Scientist: The target is a bacterial polymerase beta nucleotidyltransferase domain-containing protein, and the binder is a nanobody.

Target: MRYRQTVLEREDEFMVKQYAMKALKKLRELLVRNFPEYVDRVILYGSQIDGKSKDYSDYDILVILKKPYDWKLKNEIYDKTWEIDFEYDILTDIRLISDYELETVKGKQSFISDALERGIVL

Starting design: DVQLVESGGGVVQPGGSLRLSCVASGYTFSIWGMGWYRQAPGKEREKVAHILADGSTYYADSAKGRFTISRDESKNTVYLQMNSLRPEDTAAYYCRAFFWDDDRLYWGQGTLVTVSS

A model of the two together, with the target as the first chain:
């Protein structure tokens, strides 16, 4: 009985936004399909992980890229994320970083550490 | 620094029209993707319309047929033409955009639209 209660509480914490997780997994699939040479990982992080986000459905997403990227690629990725935002009626906040940049000062920003240590890889 | 400044809000009668503008400033880069959002008192912020970098447009069901999003790249400005306004369109309207120097989304400070008799 206690085991089942604990399991349900953990499942509820991970499934607080079950509809949103479905949308975010579709986002990952879309990004990998359209940018297979670039997309490494798509990570959900921030307040949505612990179920404490209550004000709006803003989802913090880190997209890790295998290669350096330019403004055209950034633009194409953001356009795809906005397609998902609109189709699933969610609000995402997308950040990009390349594998190369992870080894620089950009990779030392606190949101990067949060995503890599506590994030959900989609 | 980068700023998004909305204007064009005001008080109108039901059935009236307003045109909102969102001007991006700070850098000379083109606006690529922009969206209009709104928030009525006590409600969650909701999407109204998006114009993507490739020019594609998307509208919420509540806006389809009444609102038109458009872009003037030479002025770094995105517009929302709102026609056939209803009391339920009363909200603060915000624009949201990406800029190329930053890995960030930016929000404007909002412009108030009130539709009342």
């Amino acid at each position: 009985m206690r085991y089942r209660q604990t399991v349900l509480e953990r499942e509820d914490e991970f499934m607080v936004k079950q509809y949103a997780m479905k949308a975010l997994k579709k986002l990952r699939e879309l990004l990998v399909r359209n940018f297979p040479e670039y997309v490494d990982r798509v990570i959900l992080y921030g307040s949505q992980i612990d179920g404490k986000s209550k004000d709006y459905s803003d989802y913090d997403i880190l997209v890790i890229l295998k290669k350096p990227y330019d403004w055209k690629l950034k633009n194409e990725i953001y356009d795809k994320t906005w397609e998902i935002d609109f189709e699933y009626d969610i609000l995402t906040d997308i950040r990009l970083i390349s594998d190369y940049e992870l080894e620089t000062v950009k990779g030392k920003q606190s949101f990067i550490s949060d995503a890599l240590e506590r994030g959900i890889v989609l | 620094d980068v700023q998004l400044v909305e204007s064009g809000g005001g008080v109108v009668q039901p059935g009236g029209s307003l045109r909102l503008s969102c001007v991006a400033s700070g850098y000379t880069f083109s606006i690529w993707g922009m969206g209009w959002y709104r928030q009525a008192p006590g409600k969650e912020r909701e999407k109204v319309a998006h114009i993507l970098a490739d020019g594609s447009t998307y509208y919420a069901d509540s806006a389809k047929g009444r609102f038109t999003i458009s872009r003037d790249e030479s002025k770094n400005t995105v517009y929302l033409q709102m026609n056939s306004l209803r009391p339920e369109d009363t909200a603060a309207y915000y624009c949201r955009a990406f800029f190329w120097d930053d890995d960030r989304l930016y929000w404007g400070q909002g412009t108030l639209v009130t539709v009342s008799s």

How do they sit together?

Colleague: Every structure and binding change here comes from computation, not measurement. Numbering runs sequentially along each chain, without an antibody scheme. The nanobody covers a target helix bearing Trp71, Lys74, Tyr78, Asp79, Trp82 and Phe86, plus the strand from Leu91 to Arg95. The binder's CDR1 meets the start of that helix, CDR2 lies along its later turns, and CDR3 spans helix and strand. Framework residues join in: Tyr37 rests against target Leu91, and Lys47 pairs with target Asp89.

Scientist: The first candidate is p.Arg96Tyr. This CDR3 arginine forms a salt bridge with target Asp58 and a hydrogen bond to the target's Thr92 backbone. What happens?

Colleague: The predicted loss is large, and the complex has no reliable placement. Tyrosine cannot supply the positive charge that Asp58 probably favors.

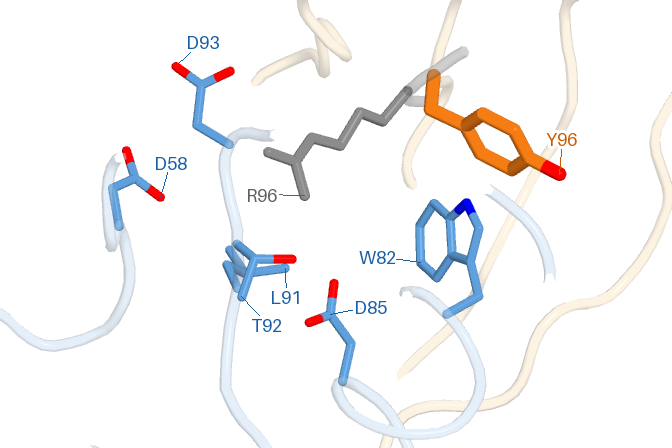
The p.Arg96Tyr site with target Asp58 and Thr92; close-ups show the old side chain in gray, the new in orange and target residues in blue. In every panel, a dashed line is a polar contact in that particular model; the text counts only contacts that most of the models share.

Scientist: What about p.Ile51Met + p.Tyr58Phe + p.Trp100Glu? Ile51 grazes target Trp82, Tyr58 leans on target Phe86, and Trp100 lies against target Trp71 while its backbone bonds to target Lys74.

Colleague: Computed binding goes down, and the pose is uncertain. Trading a broad aromatic ring for a carboxylate beside Trp71 could be costly, but the substitutions aren't separated.

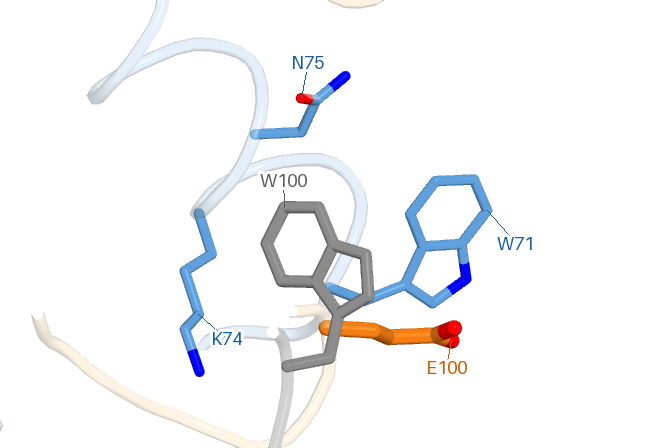
The p.Trp100Glu site with target Trp71, Lys74 and Asn75.

Scientist: And p.Met34Ile, in CDR1? The methionine only brushes target Trp82.

Colleague: It is predicted to bind more weakly, with no dependable pose. So faint a contact explains little. This position usually faces the nanobody's core, where a branched side chain may fit poorly.

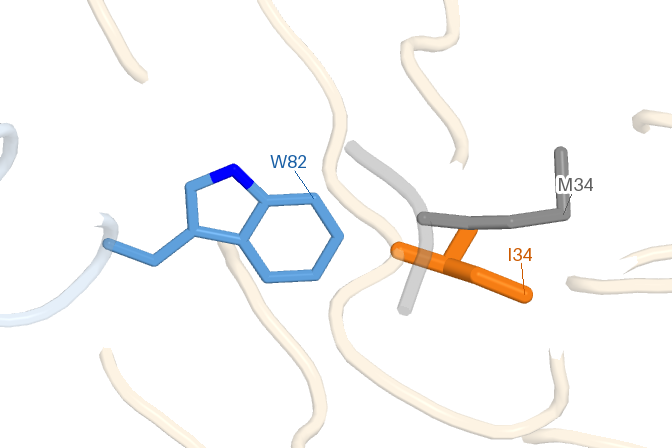
The p.Met34Ile site beside target Trp82.

Scientist: Next is p.Tyr59Phe, where the CDR2 tyrosine just reaches target Phe86.

Colleague: Computed binding is essentially unchanged. Phenylalanine makes the same glancing contact, suggesting the hydroxyl matters little. The starting sequence remains the working design.

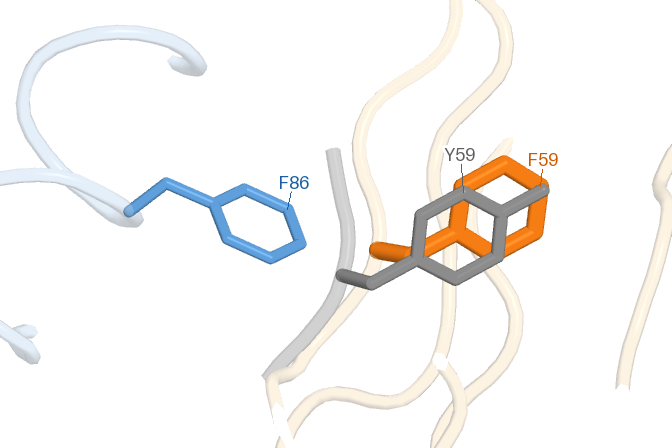
The p.Tyr59Phe site beside target Phe86.

Scientist: How does p.Arg96Ile fare, replacing the arginine that holds target Asp58 and the Thr92 backbone?

Colleague: It is predicted to bind far more weakly and cannot be placed with confidence. Isoleucine offers neither charge nor a side-chain hydrogen bond. Together with the tyrosine result, that suggests nonpolar bulk cannot replace arginine here.

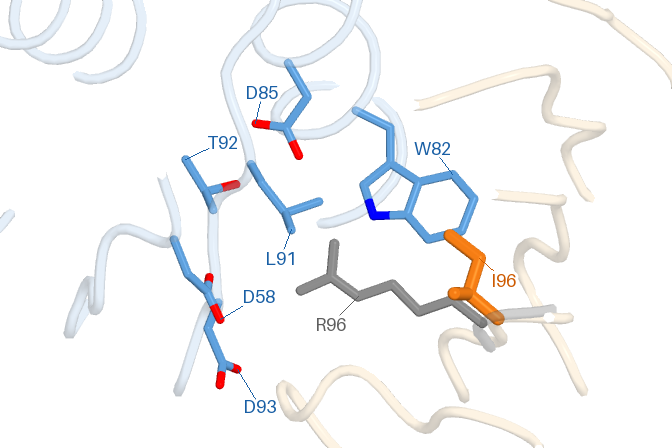
The p.Arg96Ile variant laid onto the earlier pose, with target Asp58 and Thr92.

Scientist: Take p.Phe98Met. This CDR3 ring rests against target Tyr78.

Colleague: That brings a predicted loss and an unresolved pose. Methionine is hydrophobic too, but its flexible chain probably matches Tyr78 less well than a flat ring does.

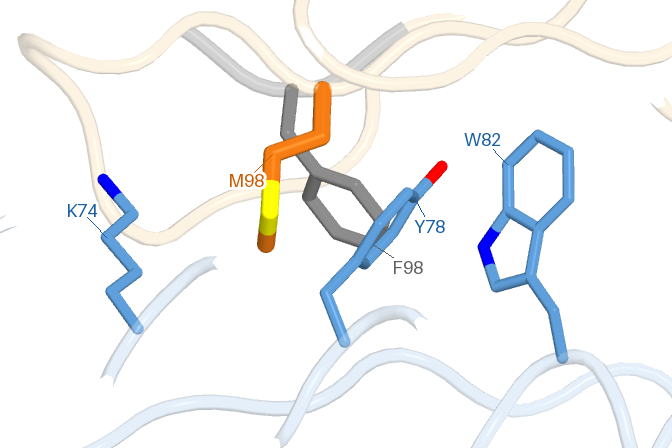
The p.Phe98Met site with target Tyr78 and Trp82.

Scientist: What of p.Gly35Asn? The CDR1 glycine is at the edge of contact with target Trp82.

Colleague: Computed binding falls, leaving no trustworthy geometry. Glycine may leave room near Trp82 that an added side chain would crowd.

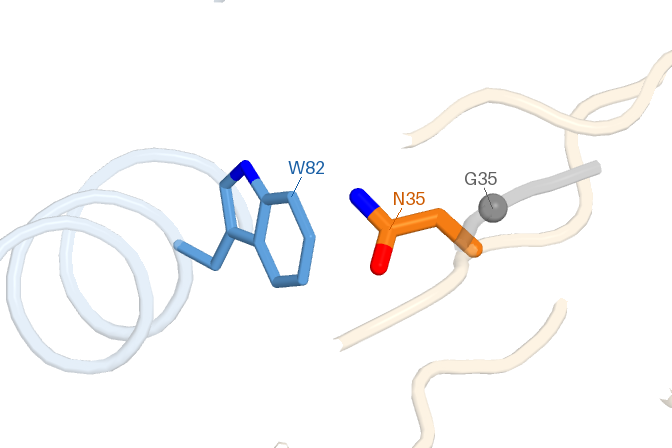
The p.Gly35Asn site beside target Trp82.

Scientist: Now p.Tyr58Ile + p.Asp103Glu + p.Leu105Asn. Tyr58 contacts target Phe86, Asp103 forms a salt bridge with target Lys74, and Leu105 sits against target Trp82.

Colleague: This candidate is predicted to bind more tightly and becomes the working design. Ile58 touches target Glu83 as well as Phe86. The longer Glu103 keeps the salt bridge and also lies along Lys74, while Asn105 trades the Trp82 contact for a hydrogen bond to target Asp93.

Elsewhere, binder Trp32 gains target Tyr78 and Asp79, and binder Ala53 leaves target Asn75. Binder Lys47 loses target Asp85 and shifts its hydrogen bond from the target's Ile90 backbone to that of Phe86. A closer fit across helix and strand may explain the gain, but no single substitution can take the credit.

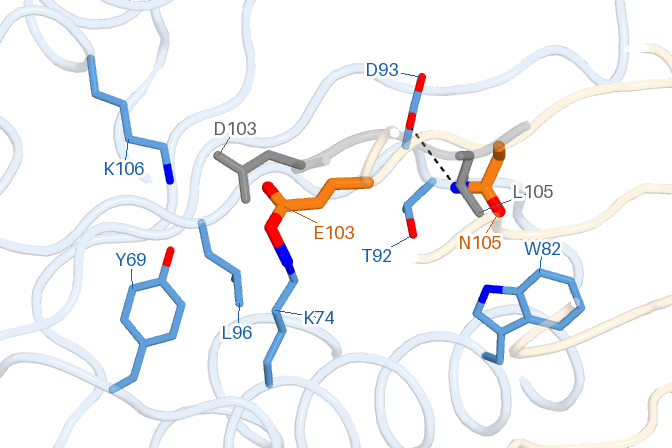
The p.Asp103Glu + p.Leu105Asn sites with target Lys74, Trp82 and Asp93.

Scientist: From there, what does p.Leu52Arg do? This CDR2 leucine nestles among target Asp79, Trp82 and Glu83.

Colleague: Computed binding drops sharply, and no convincing pose emerges. The nearby acids might seem to invite arginine, but a compact nonpolar side chain probably fits this stretch of helix better.

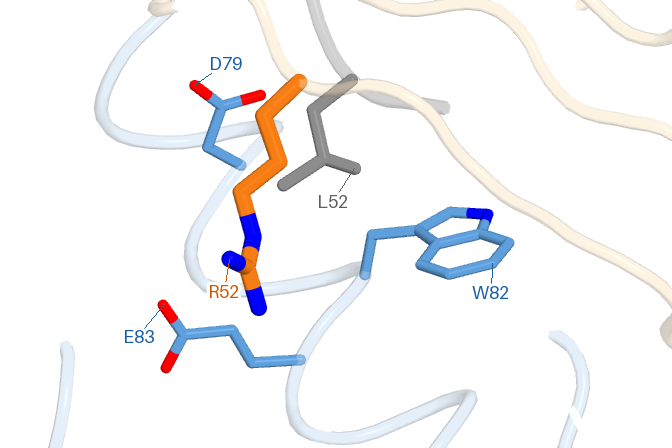
The p.Leu52Arg site with target Asp79, Trp82 and Glu83.

Scientist: And p.Phe98Thr? In the working design, the ring touches both target Tyr78 and Trp82.

Colleague: A large predicted loss follows, with the placement in doubt. Threonine is small and partly polar, so it probably cannot fill the space between those aromatic residues.

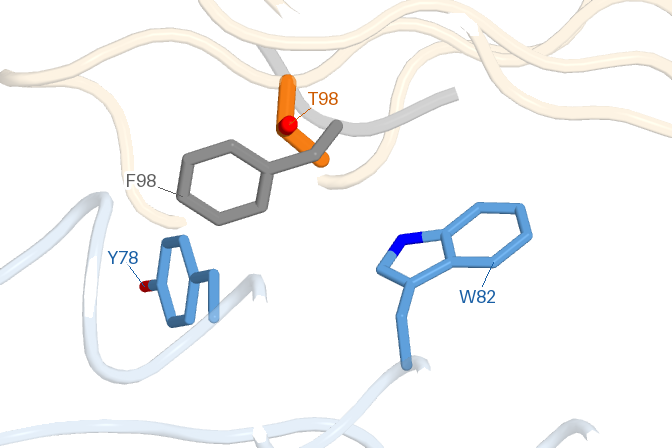
The p.Phe98Thr site with target Tyr78 and Trp82.

Scientist: Consider p.Ile58Lys + p.Phe98Leu + p.Arg104Glu. Ile58 meets target Glu83 and Phe86, Phe98 meets target Tyr78 and Trp82, and Arg104 lies against target Arg95 despite their like charges.

Colleague: The combination is predicted to bind much more weakly, and its pose is unreliable. Losing the ring at 98 fits the earlier pattern, though either charge change could contribute.

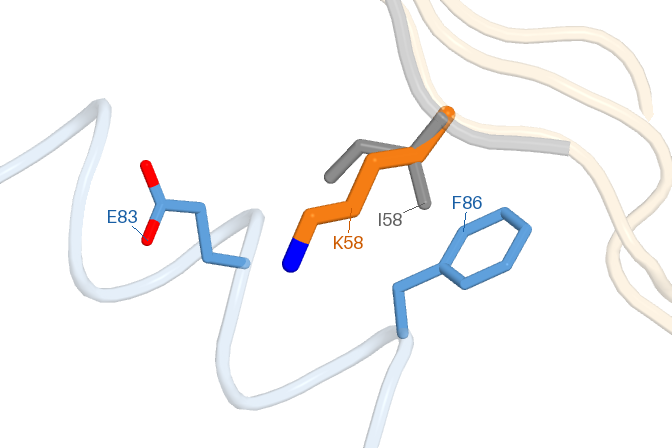
The p.Ile58Lys variant laid onto the earlier pose, with target Glu83 and Phe86.

Scientist: What about p.Leu52Thr + p.Tyr59Ile + p.Ala97Val? Leu52 contacts target Asp79, Trp82 and Glu83, while Tyr59 skims target Phe86 and Ala97 skims Trp82.

Colleague: Computed binding goes down steeply, without a settled pose. Leu52 has the most contact to lose, making it a plausible cause, but the other substitutions could disturb the fold.

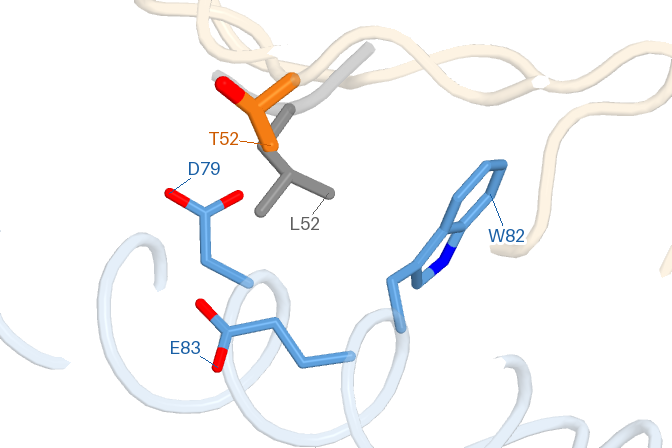
The p.Leu52Thr variant laid onto the earlier pose, with target Asp79, Trp82 and Glu83.

Scientist: Then comes p.Gly35Ala + p.Arg104Pro + p.Asn105Ser. Gly35 lies near target Trp82, Arg104 touches target Arg95, and Asn105 hydrogen-bonds to target Asp93.

Colleague: The predicted loss is large, and the arrangement is unclear. Proline might distort CDR3, serine might fall short of Asp93, and alanine might crowd Trp82. This candidate cannot distinguish those explanations.

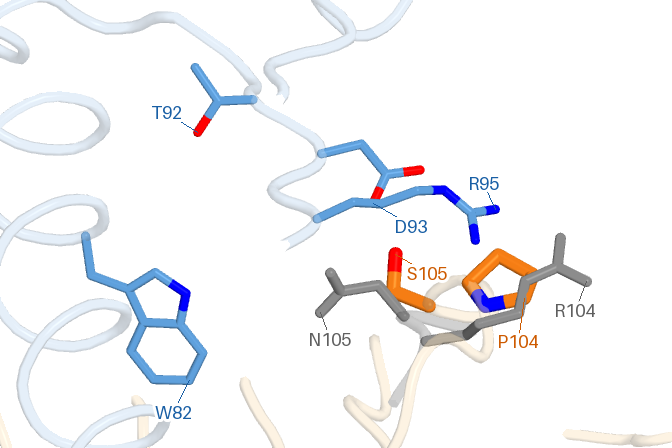
The p.Arg104Pro + p.Asn105Ser sites with target Asp93 and Arg95.

Scientist: How about p.Tyr59Lys + p.Arg96Gly + p.Ala97Arg? Tyr59 and Ala97 lightly touch target Phe86 and Trp82, respectively. Arg96 now pairs with target Asp58 and Asp85, contacts Leu91 and bonds to the Thr92 backbone.

Colleague: It is predicted to bind far more weakly, with no credible pose. Removing Arg96 is the likely cause, though it isn't isolated here. An arginine next door does not rescue the candidate, perhaps because it points the other way.

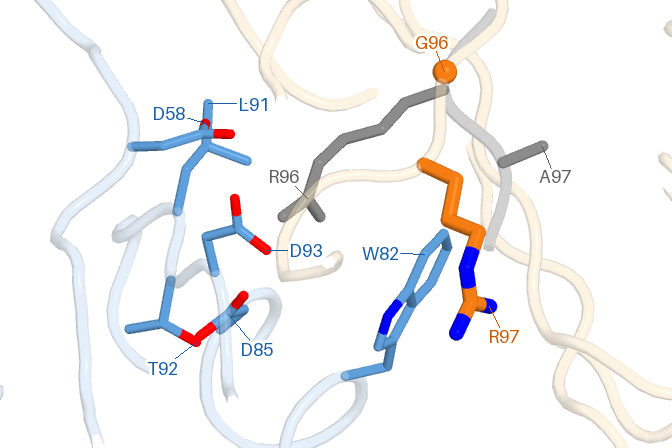
The p.Arg96Gly + p.Ala97Arg variant laid onto the earlier pose, with target Asp58, Asp85 and Thr92.

Scientist: What does p.Arg104Glu do alone? The arginine sits against the target's positively charged Arg95.

Colleague: Computed binding falls a long way, and the pose is indeterminate. Simple charge matching would suggest the opposite. Arginines can stack against one another, and target Asp93 is nearby, so glutamate may lose that stacking while meeting another acid.

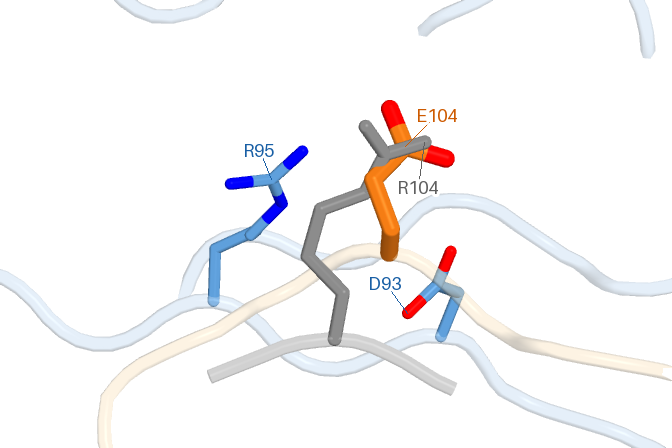
The p.Arg104Glu variant laid onto the earlier pose, with target Asp93 and Arg95.

Scientist: Next, p.Met34Ala, at the methionine that brushes target Trp82.

Colleague: That gives a predicted gain, and the working design now carries Ala34. Alanine touches Trp82 just as faintly, so the contacts don't explain it. Since isoleucine went the other way, a small side chain may let CDR1 settle more favorably.

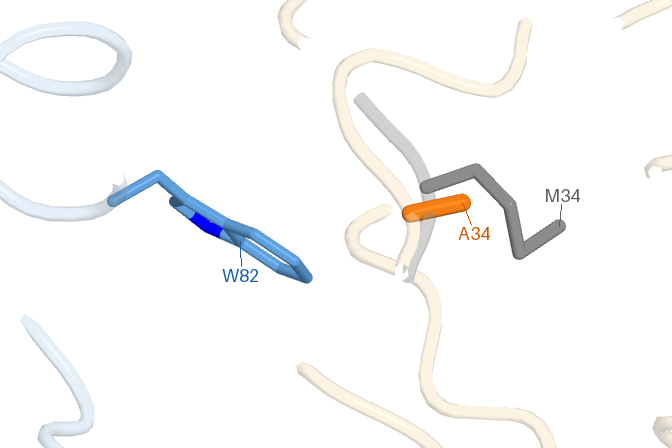
The p.Met34Ala site beside target Trp82.

Scientist: And p.Ala34Ser + p.Asp54Tyr + p.Arg96Tyr? Ala34 grazes target Trp82, and Asp54 bonds through its backbone to target Asp79, despite their like charges. Arg96 here pairs with target Asp58 and Asp93, touches Trp82 and Leu91, and bonds to the Thr92 backbone.

Colleague: Computed binding goes down heavily, and the placement is doubtful. Tyrosine at 96 already caused a large predicted loss alone, so this says little about the other substitutions.

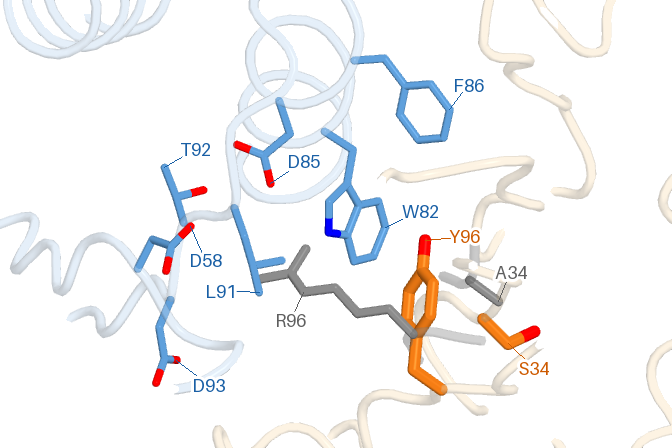
The p.Ala34Ser + p.Arg96Tyr sites with target Asp58, Trp82 and Asp93.

Scientist: What about p.Leu52Lys + p.Glu103Gln + p.Asn105Ile? Leu52 sits among target Asp79, Trp82 and Glu83, Glu103 pairs with target Lys74, and Asn105 bonds to target Asp93.

Colleague: This one is predicted to bind much more weakly and has no firm pose. It gives up the salt bridge and asparagine's hydrogen-bonding side chain, and again puts a long cation at 52. Any of those could matter.

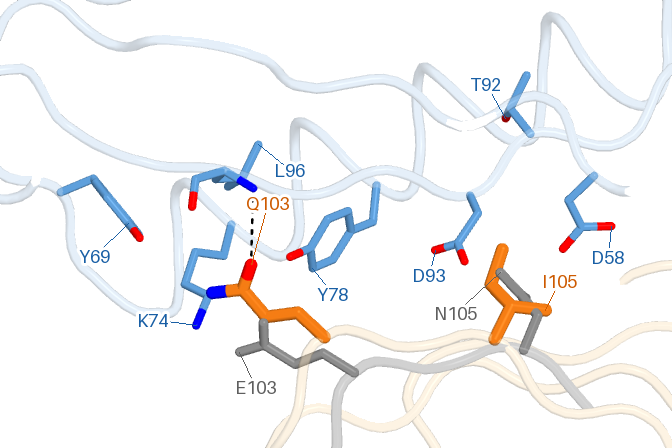
The p.Glu103Gln + p.Asn105Ile sites with target Lys74 and Asp93.

Scientist: And p.Gly33Pro? This CDR1 glycine makes only marginal contact with target Trp82.

Colleague: Computed binding goes up, and Pro33 joins the working design. Its ring rests against Trp82. Binder Asn105 also gains contact with Trp82 and a hydrogen bond to the target's Thr92 backbone, while target Asn75 exchanges binder Trp32 for Trp100. Proline probably adds nonpolar surface against the tryptophan and may stiffen the loop.

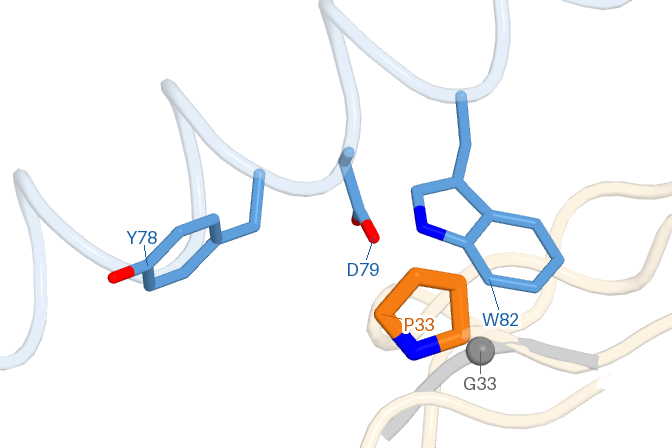
The p.Gly33Pro site with target Tyr78, Asp79 and Trp82.

Scientist: Which design comes out best overall?

Colleague: The one carrying p.Gly33Pro + p.Met34Ala + p.Tyr58Ile + p.Asp103Glu + p.Leu105Asn. It is predicted to bind far more tightly than the start, and its interface is modelled with confidence.

Final design: DVQLVESGGGVVQPGGSLRLSCVASGYTFSIWPAGWYRQAPGKEREKVAHILADGSTIYADSAKGRFTISRDESKNTVYLQMNSLRPEDTAAYYCRAFFWDDERNYWGQGTLVTVSS

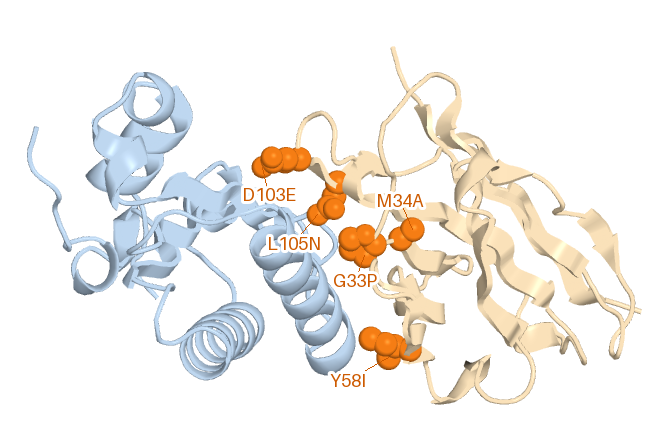
The whole final complex, with the target in pale blue, the binder in pale orange and side chains that differ from the start as orange spheres.

Scientist: So what does this target want from a binder?

Colleague: The predictions favor close, largely nonpolar cover for the helix. Binder Pro33, His50 and Phe98 gather around target Trp82, with the Phe98 ring also meeting Tyr78. Binder Trp100 covers target Trp71 through Tyr78, Leu52 fits against target Asp79 and Glu83, and Ile58 reaches target Phe86. Small residues are favored at binder positions 34 and 35, alanine and glycine respectively.

Around that patch, they favor well-placed polar groups. Binder Arg96 pairs with target Asp58 and Asp85, and every candidate replacing it shows a large predicted loss. Binder Arg104 lies against target Arg95 and, in the final model, pairs with Asp93. Binder Lys47 meets target Asp89, Glu103 meets target Lys74, and Asn105 bonds to the strand. Support for positions 58, 103 and 105 comes from their joint substitution, and Trp100 is only replaced alongside other changes.

The predictions argue against removing Arg96, giving up the ring at 98, or putting isoleucine at 34 or asparagine at 35. They also discourage choosing a charge from the nearest target residue alone: arginine at 52 and glutamate at 104 both look complementary, yet each is predicted to bind far more weakly.